The target is a GNAT family N-acetyltransferase from Streptomyces.

Target sequence: MRPLCTDAVRAEASALVEDRLGWLARRGLPAPARGDIPALFRDDEHESAGLFEDDILLGCLILNRQPNLAHWGTAGAGPSLFLDHVHTLPGRSDDIVRLITLWASDHAARLGLPHVRAEAPARHDLSVDPIARFLDRLKHMGWEIRGTGQCTNGERTARLELRAEHRHGLTHLIRCTIPLPPGTDRSAS

Starting binder sequence: SEEEEYVRAFFEALGRDPDDAAVDAMLAFARELVAASGGDSRRRLTADELDEAFFEVLSSYLPTRS

Backbone model:
């Protein structure tokens, strides 16, 4: 997992997102009804990260270390690492999502954050079979459903929480080069 | 059909009102995934096969949607 801190790697992430969204649109498949998501990855105002395999970008996401989760109510209390705009290469999404889940849990623990949080589509009742099965996959990865409600863009989501914990042996699967901010681990090293 | 009803339930869970073309596109994608994994895409799709197609679509916004 690498920080997307140069124009070159931000352009790679933007291109992956454009390709993924274009792939959905060309097939007539449902895609996020959002603005210019690729531009969020070109923007250096967001903390973004990429998962690479032999210098090939497999997935990317935006990280928020101080999310505003007031709309979650009491379930959103306390510090968390929030994951946003997760995009993966087609055909490996389950494996890449599993790797990102393990990494995010470990990374949040290293940041001194007790939780990883995210939102997933859940327009209606969580008992509706296709979404319930999808959410069960996330539960088997370690995610808990904290409730449902509207997100900041008005769409209804399931509110997901993953325990932050050190994942011993993770470096055999994923190496992380994202630097810790000063004062999260210790002041100089 | 059962396949079409299951696909419509997926779209409804996303807050979408799909037309027949959107439903057919989702079924065609699911059949494509079955064929790519060496399965027989000519028969009735199972719920598990449809769930794989749904996961591939949903993973474009996962674990979050904003």
């Amino acid at each position: 997992m690498r920080p997307l801190c140069t124009d070159a790697v931000r352009a790679e992430a933007s291109a992956l997102v454009e390709d993924r969204l274009g792939w959905l649109a060309r097939r007539g498949l449902p895609a996020p009804a959002r603005g210019d998501i690729p531009a969020l990855f070109r923007d250096d105002e967001h903390e973004s990260a990429g998962l690479f395999e032999d210098d090939i970008l497999l997935g990317c996401l935006i990280l928020n270390r101080q999310p505003n989760l007031a709309h979650w109510g009491t379930a959103g209390a306390g510090p968390s690492l929030f994951l946003d705009h997760v995009h993966t290469l087609p055909g490996r999404s389950d494996d890449i999502v599993r790797l990102i889940t393990l990494w995010a849990s470990d990374h949040a623990a290293r940041l001194g954050l007790p939780h990883v949080r995210a939102e997933a589509p859940a327009r209606h009742d969580l008992s509706v079979d296709p979404i319930a099965r999808f959410l069960d996959r996330l539960k088997h990865m370690g995610w808990e459903i904290r409730g449902t409600g509207q997100c900041t863009n008005g769409e209804r989501t399931a509110r997901l929480e993953l325990r932050a914990e050190h994942r011993h042996g993770l470096t055999h699967l994923i190496r992380c080069t994202i630097p810790l901010p000063p004062g999260t681990d210790r002041s100089a090293s | 059909s059962e396949e079409e009803e299951y696909v419509r339930a997926f779209f409804e869970a996303l807050g979408r009102d799909p037309d027949d073309a959107a439903v057919d596109a989702m079924l065609a994608f699911a059949r494509e995934l079955v064929a790519a994994s060496g399965g027989d895409s000519r028969r009735r799709l199972t719920a598990d096969e449809l769930d794989e197609a749904f996961f591939e679509v949903l993973s474009s916004y996962l674990p979050t949607r904003s």

Every structure here is predicted, and every binding outcome is computed from those structures rather than measured.

The first step is S60D, in the binder's third helix, where serine hydrogen-bonds to target R20. Following this swap, the binder is predicted to bind more tightly than the starting design. Aspartate forms a salt bridge with target R20, hydrogen-bonds to H87 and rests against P32. A negative charge probably suits the neighboring arginine better than a neutral hydroxyl does. This design becomes the running best.

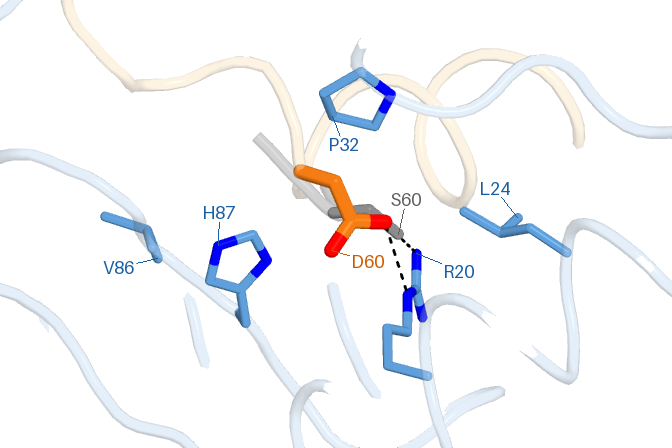
Binder swap S60D, with the old side chain gray, the new one orange, and target R20, P32 and H87 blue. These views use one predicted model apiece and draw its polar contacts as dashes; the text follows the consensus of the predictions, so the two can differ.

The next step combines F11Y, L33V and P63G. Binder F11, in the first helix, touches target P30; L33, in the second, has no steady contact; and P63, in the tail, grazes target D84, H85 and E119. Modelled binding rises sharply. Y11 and V33 behave like their predecessors, but G63 makes backbone hydrogen bonds with target H85 and E119, and binder L62 adds one with target V86. Removing proline frees a backbone NH, a plausible cause, although the swaps are not tested separately. All three carry forward.

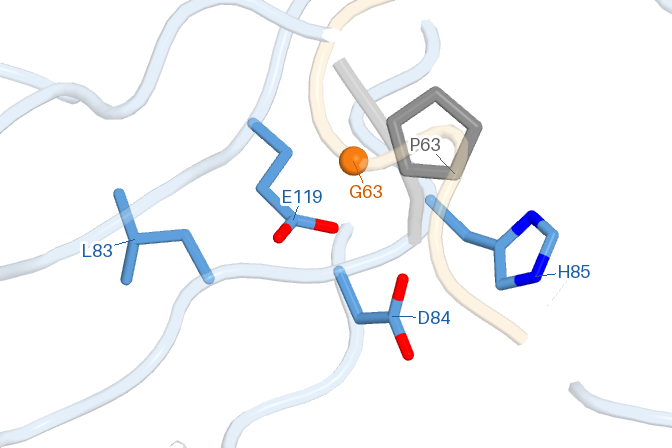
Binder swap P63G beside target D84, H85 and E119.

L58A shortens a third-helix leucine lying against target I131 and F134. It yields a binder expected to grip about as firmly as the running best. Alanine still reaches target F134, while binder F55 picks up target S93 and L138, perhaps compensating. The swap is set aside.

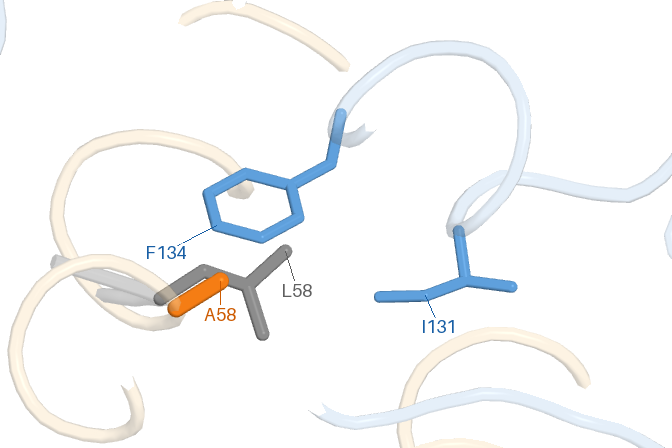
Binder swap L58A beside target I131 and F134.

G63F replaces the tail glycine that pairs with target H85 and E119. Assuming the binder acquires it, the complex is predicted to be less stable. Phenylalanine keeps both bonds and adds contacts that include target L83, A118 and W143, but binder L62 loses its backbone bond to target V86. The ring may nudge the tail out of place. Glycine stays.

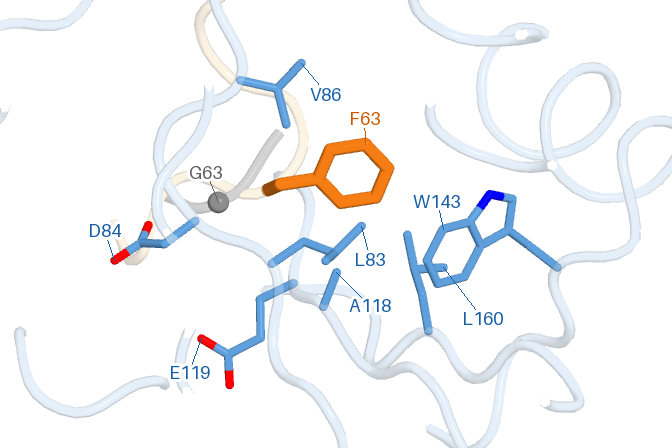
Binder swap G63F among target L83, V86, A118 and W143.

F55M alters a third-helix ring touching target D94, V97, F134, R137 and M141. Following this swap, the binder is predicted to bind about as tightly as the running best. Methionine meets target R133, F134 and R137, suggesting that a flexible hydrophobic chain covers enough of this patch. The running best is unchanged.

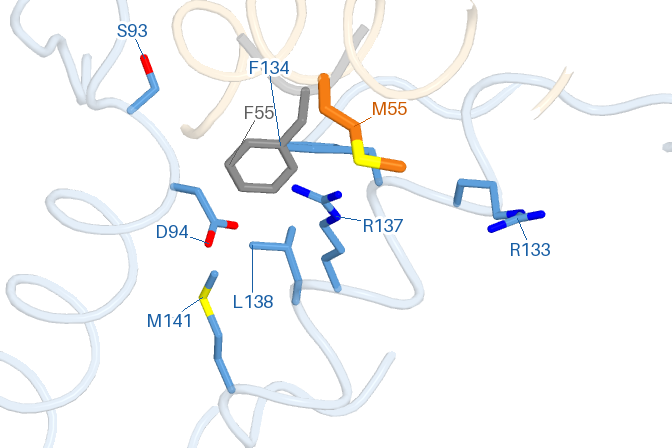
Binder swap F55M near target R133, F134 and R137.

F55Y adds a hydroxyl to the same ring, while A9Q enlarges a first-helix alanine touching target P130. Binding holds roughly steady, per the model. Q9 keeps that contact, and Y55 meets target R133, F134 and R137, as methionine does. Both sites appear tolerant, but neither swap is retained.

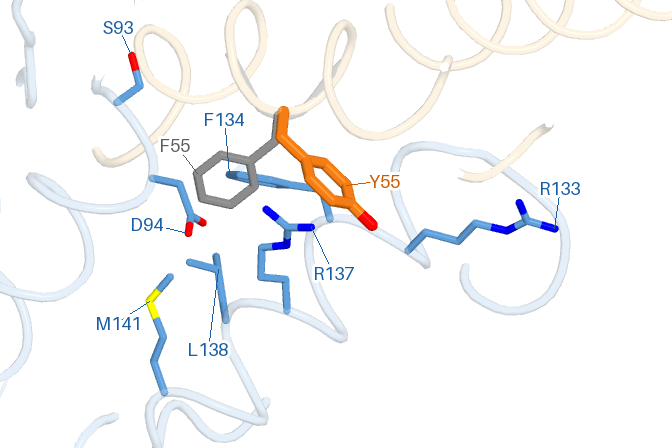
Binder swap F55Y near target R133, F134 and R137.

R16I, S59E and T64N come together. Binder loop residue R16 hydrogen-bonds to the target's A31 backbone, third-helix S59 bonds to target R20 and S93, and tail residue T64 brushes target P121. The swaps yield a binder expected to grip less firmly. I16 touches target P30, E59 forms a salt bridge with target R20 and a hydrogen bond with T88, and N64 bonds through its backbone to target D84. Losing the arginine's bond, or crowding another acid between binder E56 and D60, may outweigh these gains. None is kept.

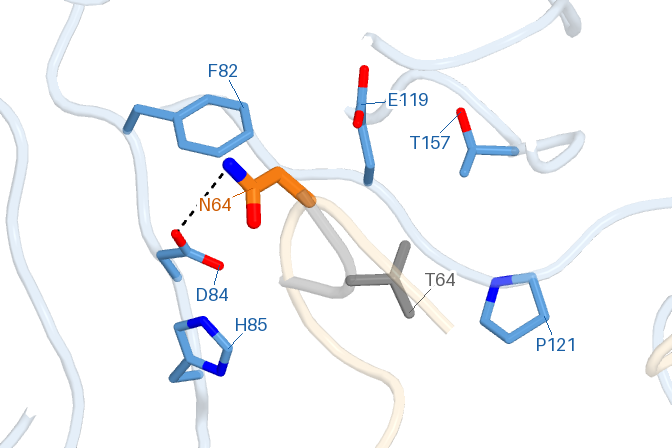
Binder swap T64N near target D84, E119 and P121.

The following step joins E32A, Y61F and G63P. Second-helix E32 forms a salt bridge with target R27, third-helix Y61 hydrogen-bonds to the target backbone at P30 and A31, and G63 pairs with target H85 and E119. With these swaps, the computed complex is far less stable. The binder cannot be placed reliably, so its new contacts are unknown. Each swap removes a bonding group (a carboxylate, a hydroxyl or a backbone NH), and any could contribute. All are discarded.

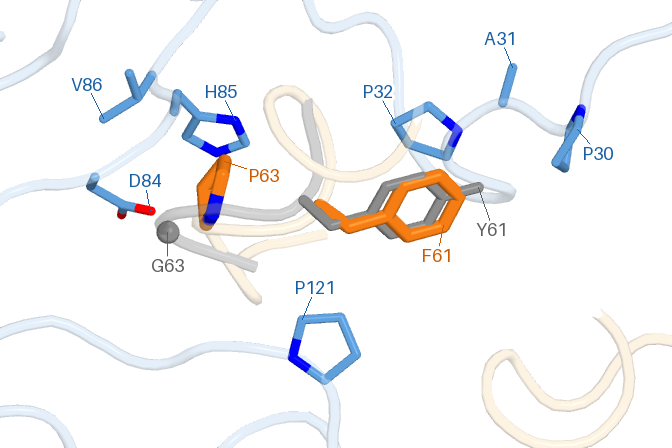
Binder swaps Y61F and G63P with target P30, A31 and H85.

L58A returns, now with E49D. Both lie in the third helix, where L58 touches target I131 and F134, and E49 has no lasting target contact. Following these swaps, the binder is predicted to bind more tightly. A58 retains target F134, binder F55 again gains target S93 and L138, and D49 still has no steady partner. Since L58A alone changes little, E49D seems to matter, by itself or in combination, though the contacts do not explain how. Both join the running best.

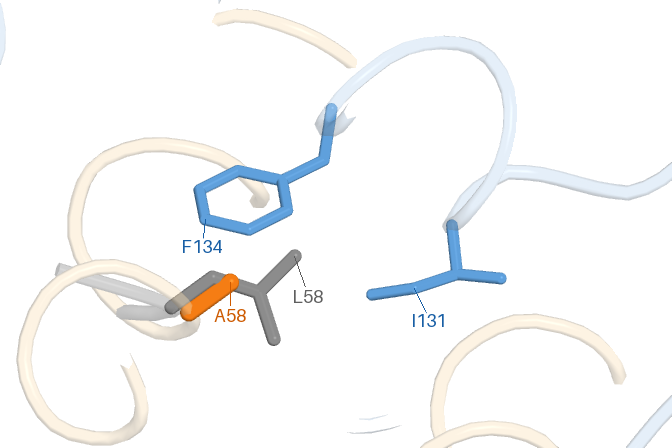
Binder swap L58A with target I131 and F134.

E56F replaces a third-helix glutamate that forms a salt bridge with target R20, touches W23 and hydrogen-bonds to G91 and S93. Modelled binding drops. Phenylalanine keeps only a backbone bond to target R20 and contact with G91, and binder S59 also loses its bond to that arginine. A nonpolar ring apparently cannot sustain this polar network. Glutamate stays.

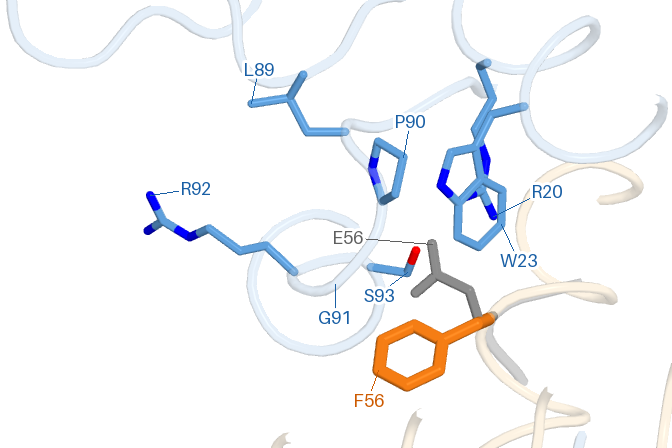
Binder swap E56F among target R20, W23, G91 and S93.

Next come E12S in the first helix and A47Q and V57I in the third. E12 rests on target H124, A47 skims target R133, and V57 touches target P30. The combination yields a binder predicted to grip less firmly. Q47 hydrogen-bonds to target R133 and I57 adds target L29, but S12 gives up target H124 and only grazes R123. That loss, or small shifts around the larger isoleucine, could be responsible. None carries forward.

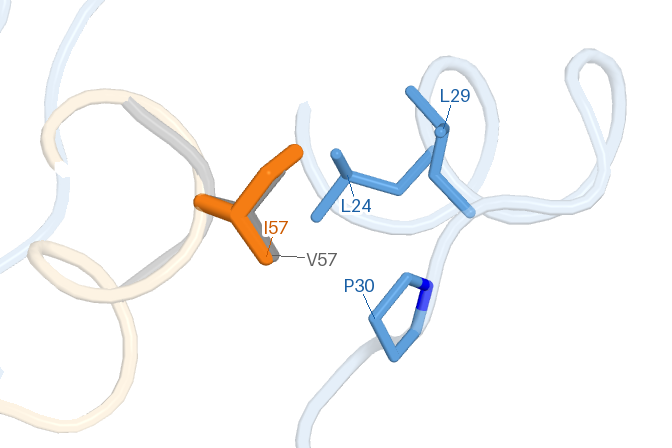
Binder swap V57I beside target L24, L29 and P30.

A9I enlarges the alanine on target P130, while E56S shortens the glutamate linking target R20, G91 and S93. Assuming the binder acquires both, the complex is expected to be much less stable. I9 adds target V128, but S56 retains only the backbone bond to target R20. Taken with E56F, this points to the missing carboxylate, though A9I may share the cost. Neither is kept.

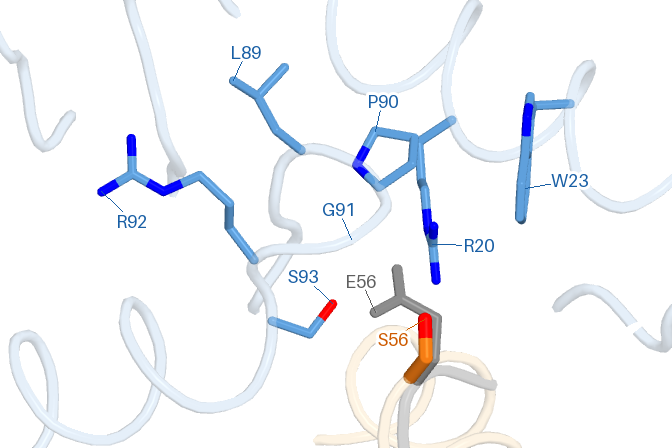
Binder swap E56S among target R20, G91 and S93.

Y61S and G63N are tried together. Y61 bonds to the target's A31 backbone and lies against P32 and P121, while G63 pairs with target H85 and E119. Following these swaps, the binder is predicted to bind far less tightly. S61 touches only target P121. N63 gains bonds to target V86 and H87 but loses E119, and binder L62 loses its backbone pairing. Both the missing ring and the rearranged tail may contribute. The running best stands.

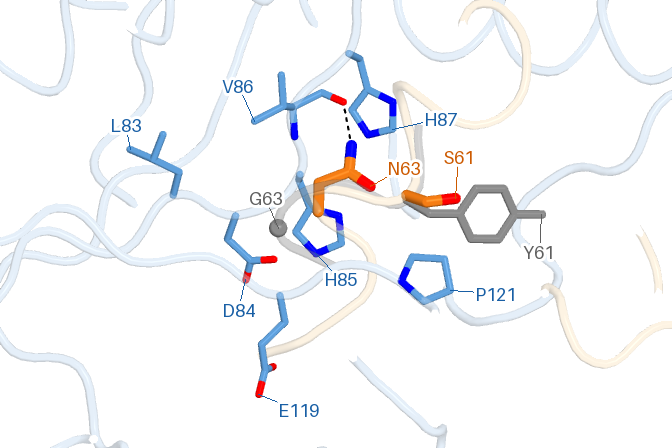
Binder swaps G63N and Y61S near target H85, V86, E119 and P121.

E12R and L14E change first-helix residues that touch target H124 and P121, respectively. Binding drops steeply, per the model. R12 has no steady contact, and E14 only skims target P121 and R123. Putting a charge in place of a hydrophobic contact is probably costly, and target R123 may repel the new arginine, but these effects cannot be separated. Both swaps are dropped.

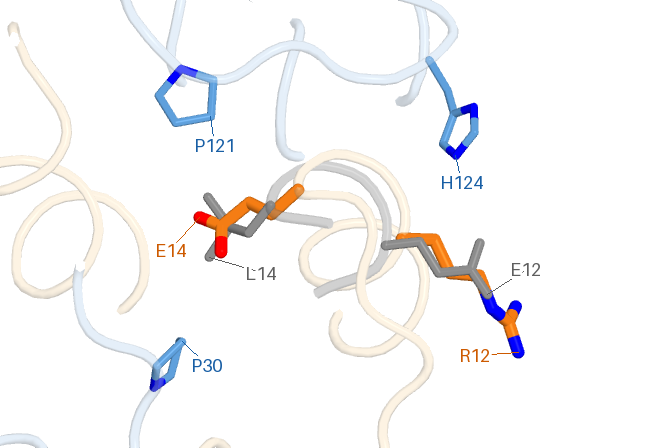
Binder swaps L14E and E12R near target P30, P121 and H124.

Y61M changes only the tyrosine nestled among target A31, P32 and P121. It yields a binder expected to grip much less firmly. Methionine touches target P30, A31 and P121, but loses P32 and the hydrogen bond to A31. Hydrophobic bulk alone seems unable to replace the ring and its hydroxyl. Tyrosine stays.

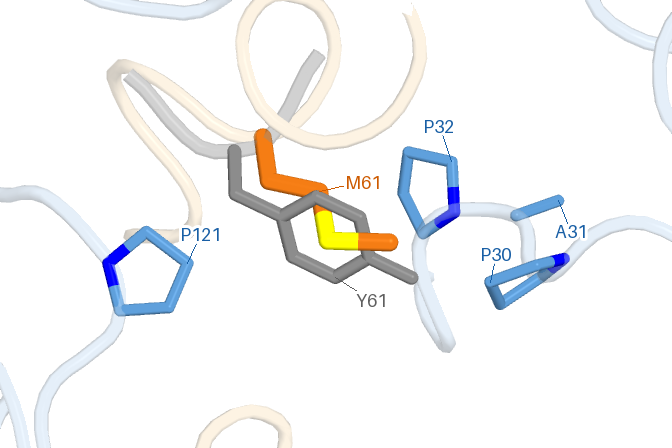
Binder swap Y61M among target P30, A31, P32 and P121.

S66Q lengthens the binder's terminal serine, which touches target F82 and hydrogen-bonds to D84. With this swap, the complex is predicted to be about as stable as before. Glutamine finds no steady partner, suggesting that the serine's contacts contribute little. The swap is not adopted.

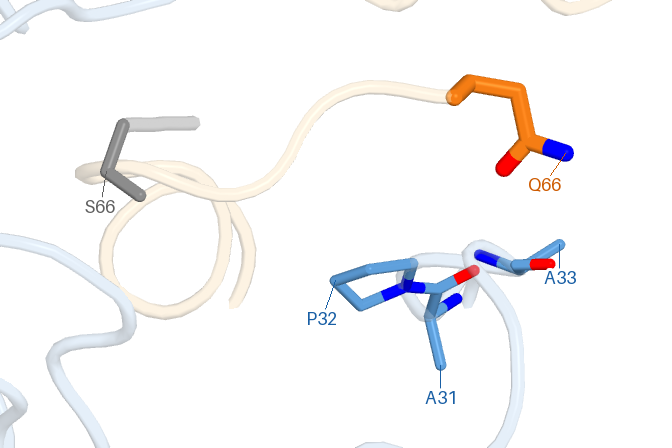
Binder swap S66Q, with the old binder overlaid on the new pose, near target A31, P32 and A33.

The overall best design carries F11Y, L33V, E49D, L58A, S60D and P63G, and is predicted to bind far more tightly than the start.

Final binder sequence: SEEEEYVRAFYEALGRDPDDAAVDAMLAFAREVVAASGGDSRRRLTADDLDEAFFEVASDYLGTRS

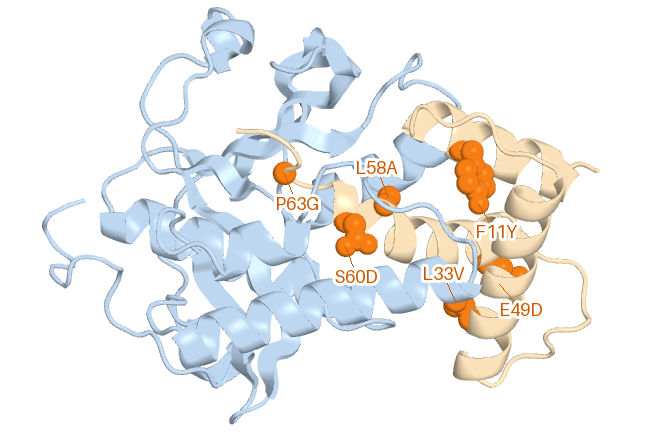
The final complex, with the target pale blue, the binder pale orange and side chains that differ from the start as orange spheres.

Against this target, the predictions favor an interface carried by the end of the binder's third helix and the adjoining tail. They favor acids at binder positions 56 and 60 around target R20, tyrosine at 61 to combine packing with a bond to the target backbone, and glycine at 63 so the tail can pair with target H85, V86 and E119. Binder position 55 accepts several large, mostly hydrophobic side chains against target F134, position 58 can be small, and 66 appears tolerant. With less certainty, the predictions favor keeping binder E12, L14 and R16, and combining D49 with A58. They disfavor removing the carboxylate at 56, replacing the tyrosine at 61 or adding bulk at 63, even when the new side chain touches more of the target.